Interviewer: The target is the bacterial UPF0102 protein EDM56_03900, with this sequence: MKGYSRSQLGQAGEDMAEAYLQEQGYEILARNFRTRHGEIDRIVRQGSTLVFVEVKTRRSLTHGTPTEAITVQKRQKLRQTALAYLQEHGGNGEILRFDVISILLQNAEPPKIEHLQNAF

The starting design is a 66-residue minibinder: SRREILREFSRRMAALFIEKKTSGKMSAEEFNDRAAALVDEYAARSGLSPAHMWVIAARVLERLLQ

Here is the predicted structure of the unmutated complex.
Amino acid sequence: MKGYSRSQLGQAGEDMAEAYLQEQGYEILARNFRTRHGEIDRIVRQGSTLVFVEVKTRRSLTHGTPTEAITVQKRQKLRQTALAYLQEHGGNGEILRFDVISILLQNAEPPKIEHLQNAF
Amino acid sequence: SRREILREFSRRMAALFIEKKTSGKMSAEEFNDRAAALVDEYAARSGLSPAHMWVIAARVLERLLQ
């Protein structure tokens, strides 16, 4: 992985998370769904489950850096944005889930991808 | 076929990981350049994005570490 700017780092991580979700059999419904309340990086479906995905991308030279917990304020914004999606596109009794995909970009190694289901 | 292209990519990527681990002579820069070249070549041949090829490369490494 070559050196990336902060915006290039985020885009690369989102592209990798999307590819990962597709490999796991998820259907991509929306990318970067934005409202005045917030943004959801990916909205995907697996069967009857609708999943709202936050992608976290980092480059770390030190091991042991834990994935940060989603703050109460961030959780509220994500929930509001998800409700806006449902109002715009309709819900049909789907099970809702909120996931985090963590992408660690590493030097001289492929990315490390962690999928934390029901993370918030 | 795409399946054959991806199998070929996986073999070449695995060989690169093994060479890096066993030779002691491959710099991080050399590994990055050679890995990126494989990713770009097989993205073009398969029609998948480079990001998708990196996801496959991550799975190749995971299998080797088992």
């Amino acid at each position: 992985m070559k050196g990336y700017s902060r915006s290039q780092l985020g885009q690369a991580g989102e592209d990798m998370a999307e590819a990962y979700l597709q490999e796991q059999g998820y259907e991509i419904l929306a990318r970067n769904f934005r409202t005045r309340h917030g943004e959801i990086d990916r909205i995907v479906r697996q069967g009857s489950t609708l999943v709202f995905v936050e992608v976290k991308t980092r480059r770390s030279l030190t091991h042991g850096t834990p994935t940060e917990a989603i703050t109460v304020q961030k959780r509220q914004k994500l929930r509001q944005t998800a409700l806006a999606y449902l109002q715009e596109h309709g819900g049909n009794g789907e099970i809702l889930r909120f996931d985090v995909i963590s992408i660690l970009l590493q030097n001289a190694e492929p990315p490390k991808i962690e999928h934390l289901q029901n993370a918030f | 076929s795409r399946r054959e292209i991806l199998r070929e990519f996986s073999r070449r990527m695995a060989a690169l990981f093994i060479e890096k681990k066993t030779s002691g002579k491959m710099s991080a820069e050399e590994f990055n350049d050679r890995a990126a070249a494989l990713v770009d070549e097989y993205a073009a041949r398969s029609g998948l994005s480079p990001a998708h090829m990196w996801v496959i490369a991550a799975r190749v490494l995971e299998r080797l570490l088992q």

Where do they meet?

Designer: The binder's third helix lies against a target helix bearing D15, M16, A19, Y20 and E23, and reaches target P110, P111 and I113. Its first two helices meet the target loop around N107, A108 and P110. All structures here are predicted, and each outcome comes from comparing computed ratings of the interface, with nothing measured.

Interviewer: What does K20I do in the binder's first helix?

Designer: It scores level with the start, so lysine stays. K20 rests against target A108, while isoleucine only grazes it, suggesting that this contact matters little.

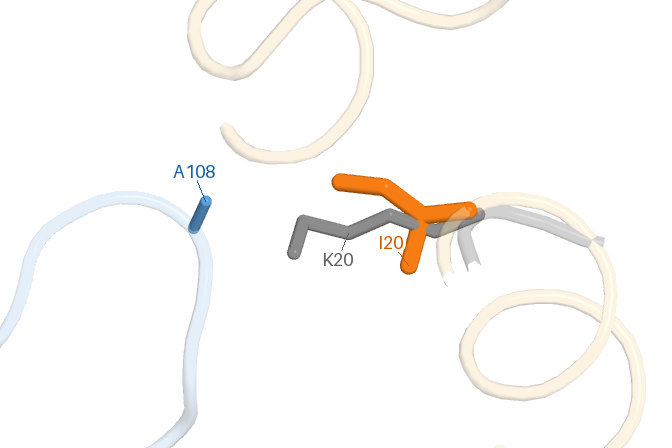
Binder swap K20I beside target A108, with the old side chain gray, the new one orange and the target blue. Throughout, dashed lines are the polar contacts of just the one model drawn; the text counts only contacts that most of the models share.

Interviewer: And M53L, in the third helix?

Designer: That is a predicted loss. M53 has no consistent target contact, yet the leucine variant cannot be placed reliably. The contacts don't explain why.

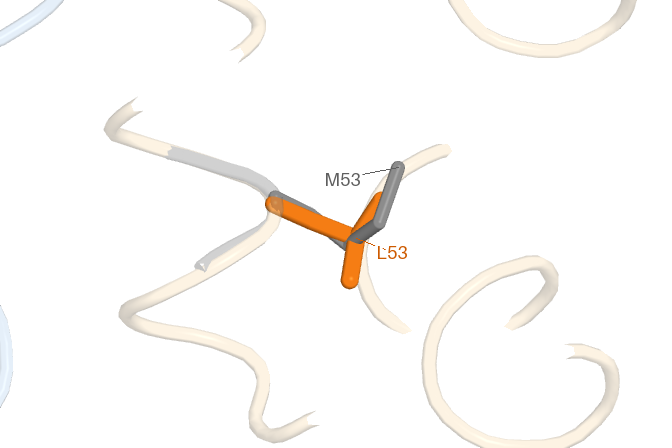
Binder swap M53L, with no target residue near enough to draw.

Interviewer: What about its neighbor, with W54I?

Designer: The calculation strongly disfavors it. W54 spans target M1, M16, P110 and P111, and with isoleucine the binder's position becomes uncertain. A smaller, branched side chain probably cannot cover the same nonpolar surface.

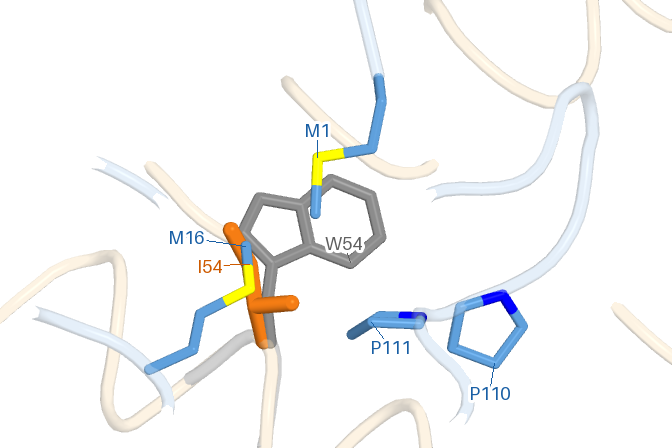
Binder swap W54I, laid onto the earlier pose, with target M1, M16, P110 and P111.

Interviewer: How does H52Y fare?

Designer: It scores far below the start. On the third helix, H52 lies against target A19 and E23 and hydrogen-bonds to E23. The tyrosine variant has no dependable placement, perhaps because the longer side chain cannot reproduce that geometry.

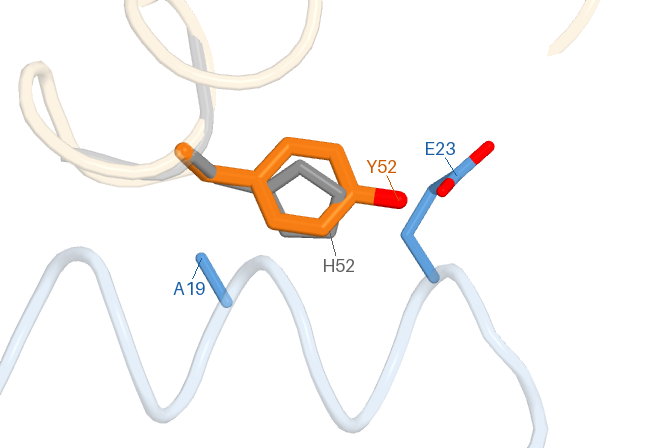
Binder swap H52Y with target A19 and E23.

Interviewer: And F31Y, in the second helix?

Designer: There is no appreciable predicted change, and phenylalanine stays. Either ring sits against target A108, so the added hydroxyl seems to contribute little.

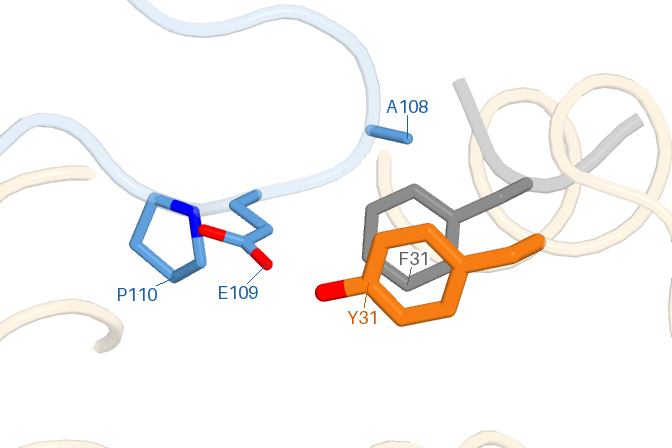
Binder swap F31Y with target A108, E109 and P110.

Interviewer: What happens with A51E?

Designer: A large predicted loss. A51, on the third helix, nestles against target D15 and M16, and glutamate leaves the binding arrangement unresolved. It plausibly crowds the spot while bringing negative charge toward D15.

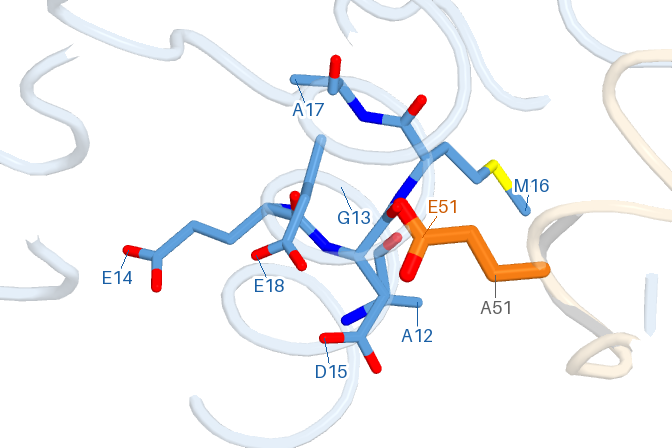
Binder swap A51E, laid onto the earlier pose, with target residues including D15 and M16.

Interviewer: How about A28S?

Designer: It scores below the start. A28, on the second helix, just brushes target N107 and A108, and the serine variant has no trustworthy placement. Such faint contacts offer no clear reason.

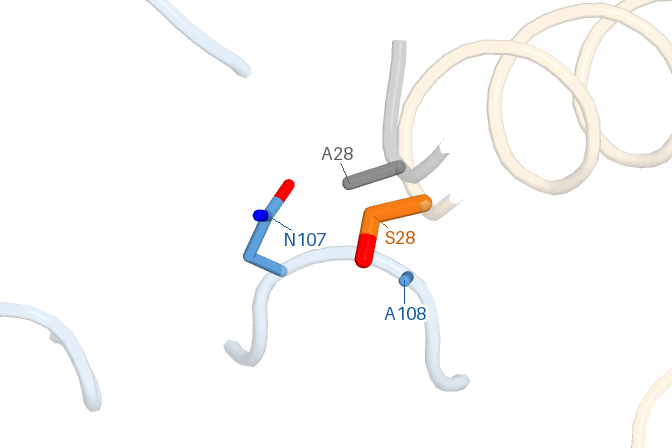
Binder swap A28S with target N107 and A108.

Interviewer: And A58M, in the third helix?

Designer: It is heavily disfavored by the calculation. A58 lightly meets target P110 and P111, and with methionine the model cannot settle on a complex. There may be room here only for a small side chain.

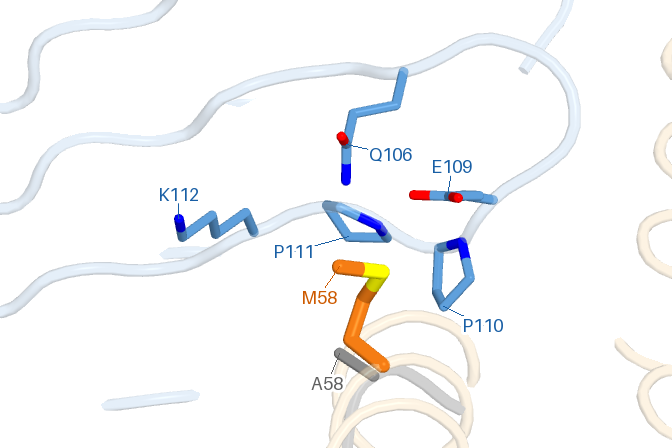
Binder swap A58M, laid onto the earlier pose, with target residues including P110 and P111.

Interviewer: What does R59M+L65R do?

Designer: It brings a predicted gain and becomes the working design. Both swaps are in the third helix. R59's salt bridge to target E23 gives way to methionine packing against that residue, and R65 grazes target K112 where leucine had no steady partner. Binder I56 also gains contact with E23. Meanwhile binder F31 loses its packing against target A108, and binder N32 its hydrogen bonds to target N107 and the A108 backbone. The new packing may outweigh those losses, but neither swap can be credited alone.

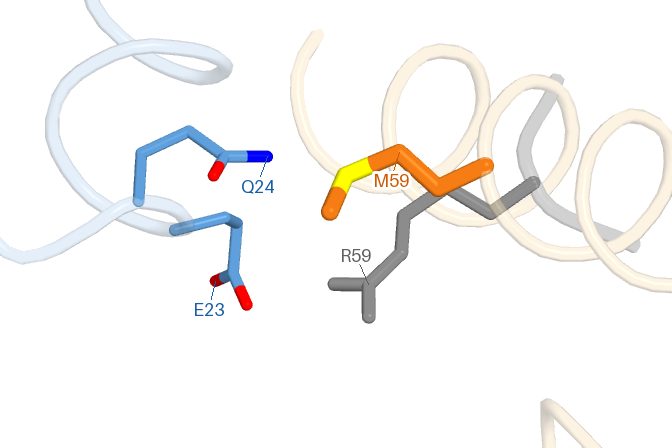
Binder swap R59M with target E23 and Q24.

Interviewer: On that background, what about V55L?

Designer: It scores far below the working design. V55, on the third helix, sits among target M16, A19, Y20 and I113, whereas the leucine variant cannot be positioned with confidence. Both side chains are hydrophobic, so this pocket appears selective for size and shape.

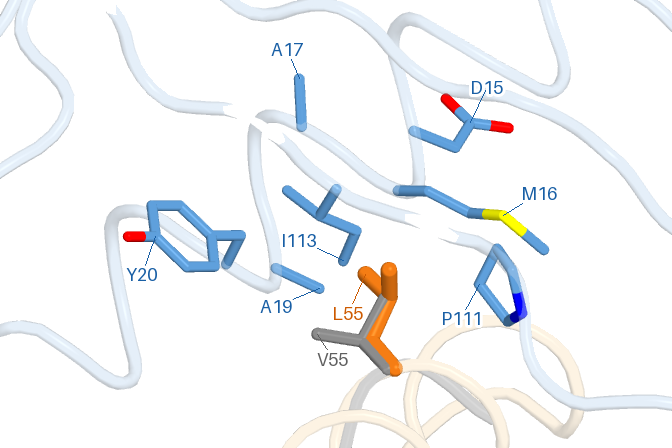
Binder swap V55L, laid onto the earlier pose, with target residues including M16, A19, Y20 and I113.

Interviewer: And L61Q, farther along that helix?

Designer: The calculation favors it, and it joins the working design. L61 by now only skims target P110; glutamine lightly touches both P110 and target K112. A polar side chain may better suit this spot near a lysine, though the contacts are too slight to establish that.

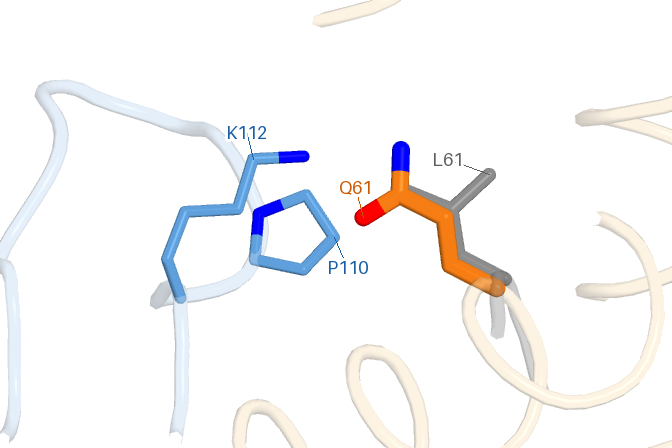
Binder swap L61Q with target P110 and K112.

Interviewer: How does L6F compare?

Designer: It is a large predicted loss. Leucine and phenylalanine at this first-helix position both scarcely reach target E23, but binder M59 loses a contact it has with target Y20 in the working design. The ring may disturb neighboring packing.

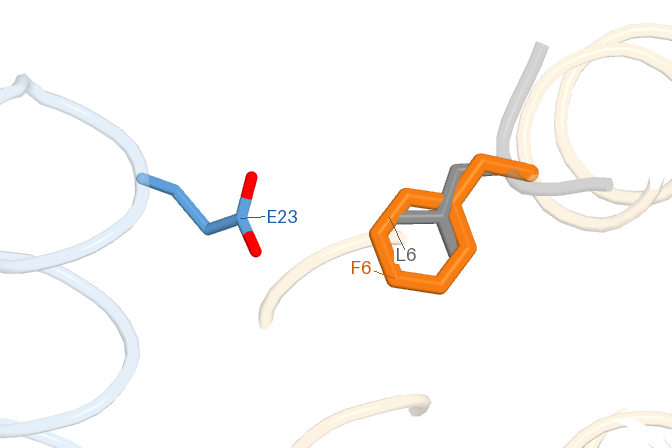
Binder swap L6F with target E23.

Interviewer: What about H52M+V55M?

Designer: The pair scores far below the working design. It replaces both the histidine that hydrogen-bonds to target E23 and the valine seated among target M16, A19, Y20 and I113, and no reliable arrangement emerges. Other swaps suggest that both positions are sensitive, but this variant cannot separate their effects.

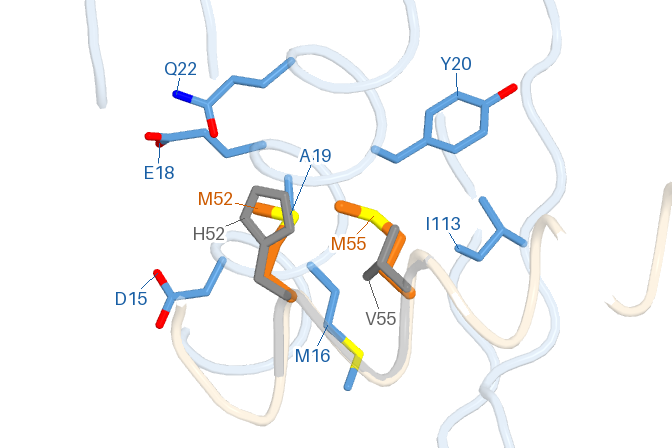
Binder swaps H52M+V55M, laid onto the earlier pose, with target residues including M16, A19, Y20 and I113.

Interviewer: And F17I, in the first helix?

Designer: That is a large predicted gain, and it is carried forward. Isoleucine rests against target P110 as phenylalanine does, so the contact changes lie elsewhere. Binder F31 gains packing with target A108 and E109, and binder N32 recovers its hydrogen bond to target N107. In exchange, packing is lost between binder N32 and target A108, binder W54 and target P110, and binder I56 and target E23. The smaller side chain may let the second helix settle better against the loop.

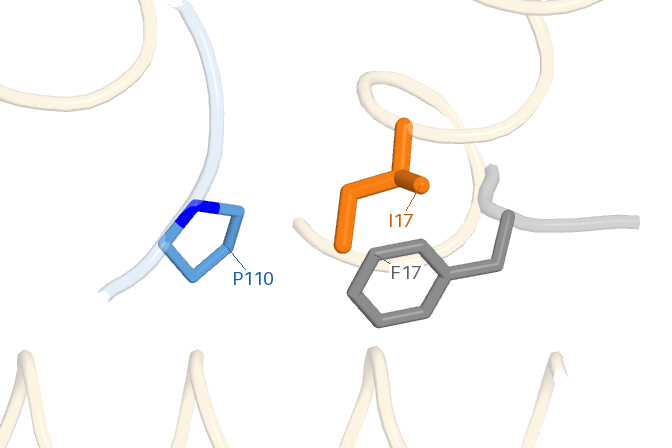
Binder swap F17I with target P110.

Interviewer: What does H52G do?

Designer: It is strongly disfavored by the calculation. Glycine keeps only a faint touch on target A19, giving up the packing and hydrogen bond with target E23. It may also loosen the helix. Together with the tyrosine result, this suggests that histidine's particular fit matters.

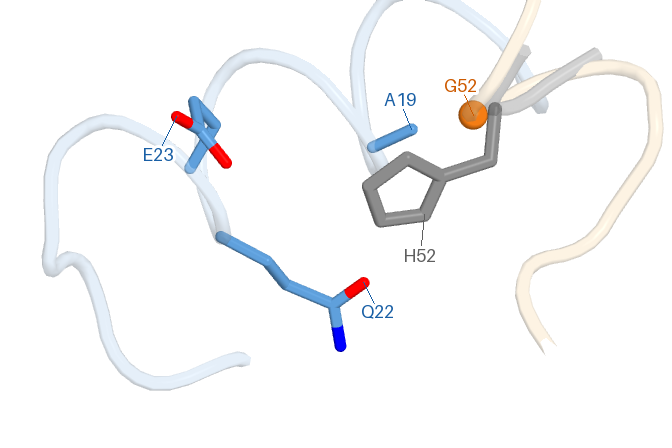
Binder swap H52G with target A19, Q22 and E23.

Interviewer: How does F31Y fare on this working design?

Designer: It again scores about even and is not kept. F31 now lies against target A108, E109 and P110, while tyrosine retains A108 and E109. Either ring seems acceptable.

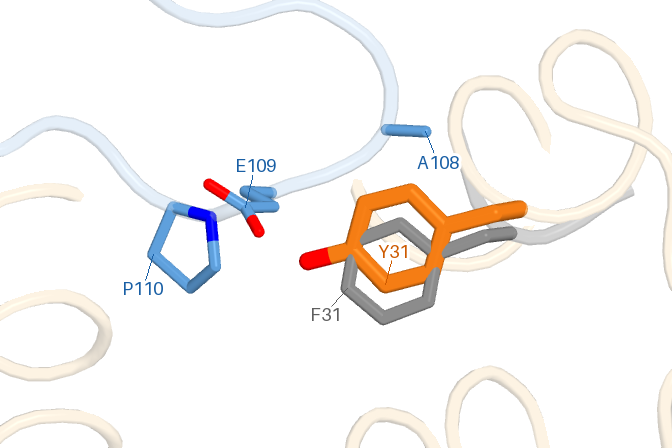
Binder swap F31Y beside target A108, E109 and P110.

Interviewer: And R65W?

Designer: It scores below the working design. R65 sits near the like charge of target K112, so removing it might seem helpful. Tryptophan, however, finds no lasting target contact, although binder W54 gains one with target M1. These contacts leave the loss unexplained.

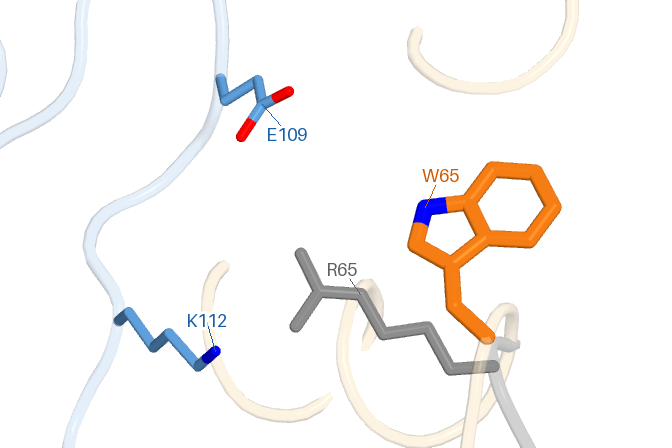
Binder swap R65W with target E109 and K112.

Interviewer: What happens with A28I?

Designer: The predicted loss is large. Isoleucine presses against target N107 and A108, which alanine only brushes, but binder N32 loses its hydrogen bond to N107. Since serine is also disfavored, even modest extra bulk may upset the fit against this loop.

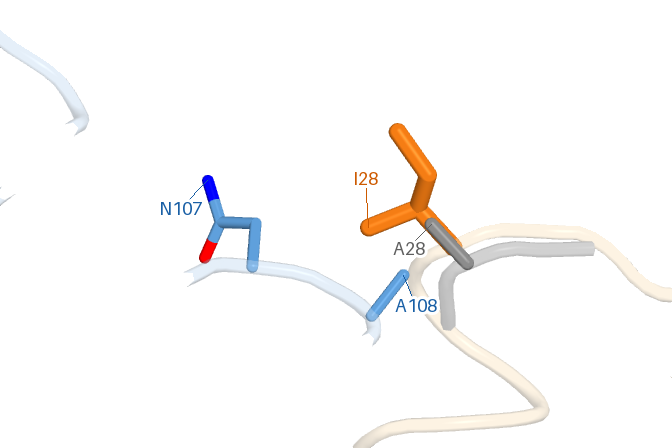
Binder swap A28I with target N107 and A108.

Interviewer: Which design ranks highest overall?

Designer: The one carrying F17I+R59M+L61Q+L65R, which scores far above the start and has a confidently predicted interface. Its sequence is: SRREILREFSRRMAALIIEKKTSGKMSAEEFNDRAAALVDEYAARSGLSPAHMWVIAAMVQERLRQ

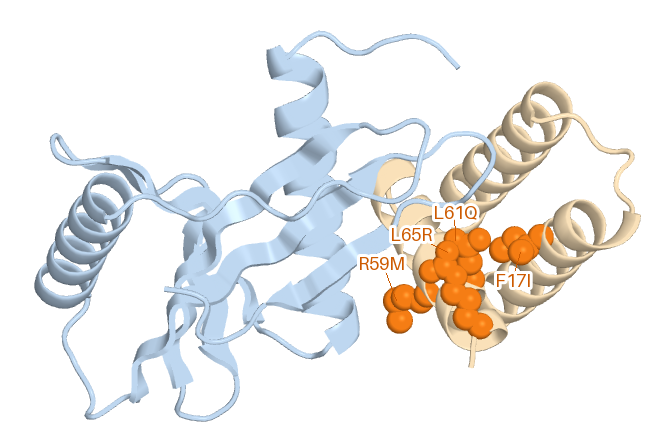
The whole final complex, with the target pale blue, the binder pale orange and the side chains changed by F17I+R59M+L61Q+L65R as orange spheres.

Interviewer: What does this target want from a binder?

Designer: The predictions favor a closely fitted third helix. That means small A51 against target D15, H52 hydrogen-bonding to target E23, broad W54 over target M16 and P111, compact V55 among target M16, A19, Y20 and I113, and small A58 beside target P111 and I113. They also favor polar Q61 by target P110, and M59 with R65, supported only as a pair.

At the target loop, they favor binder I17 against P110, an aromatic ring at binder position 31 over A108 and E109, and binder N32 hydrogen-bonding to N107 and the A108 backbone, with alanine kept at binder position 28.

On the binder, they argue against enlarging A28, A51, V55 or A58, shrinking W54 or replacing H52, and against L6F, M53L and R65W, although those positions have little target contact. For this site, the predictions favor side chains that fit the available space and preserve the hydrogen bonds over ones that simply add hydrophobic bulk.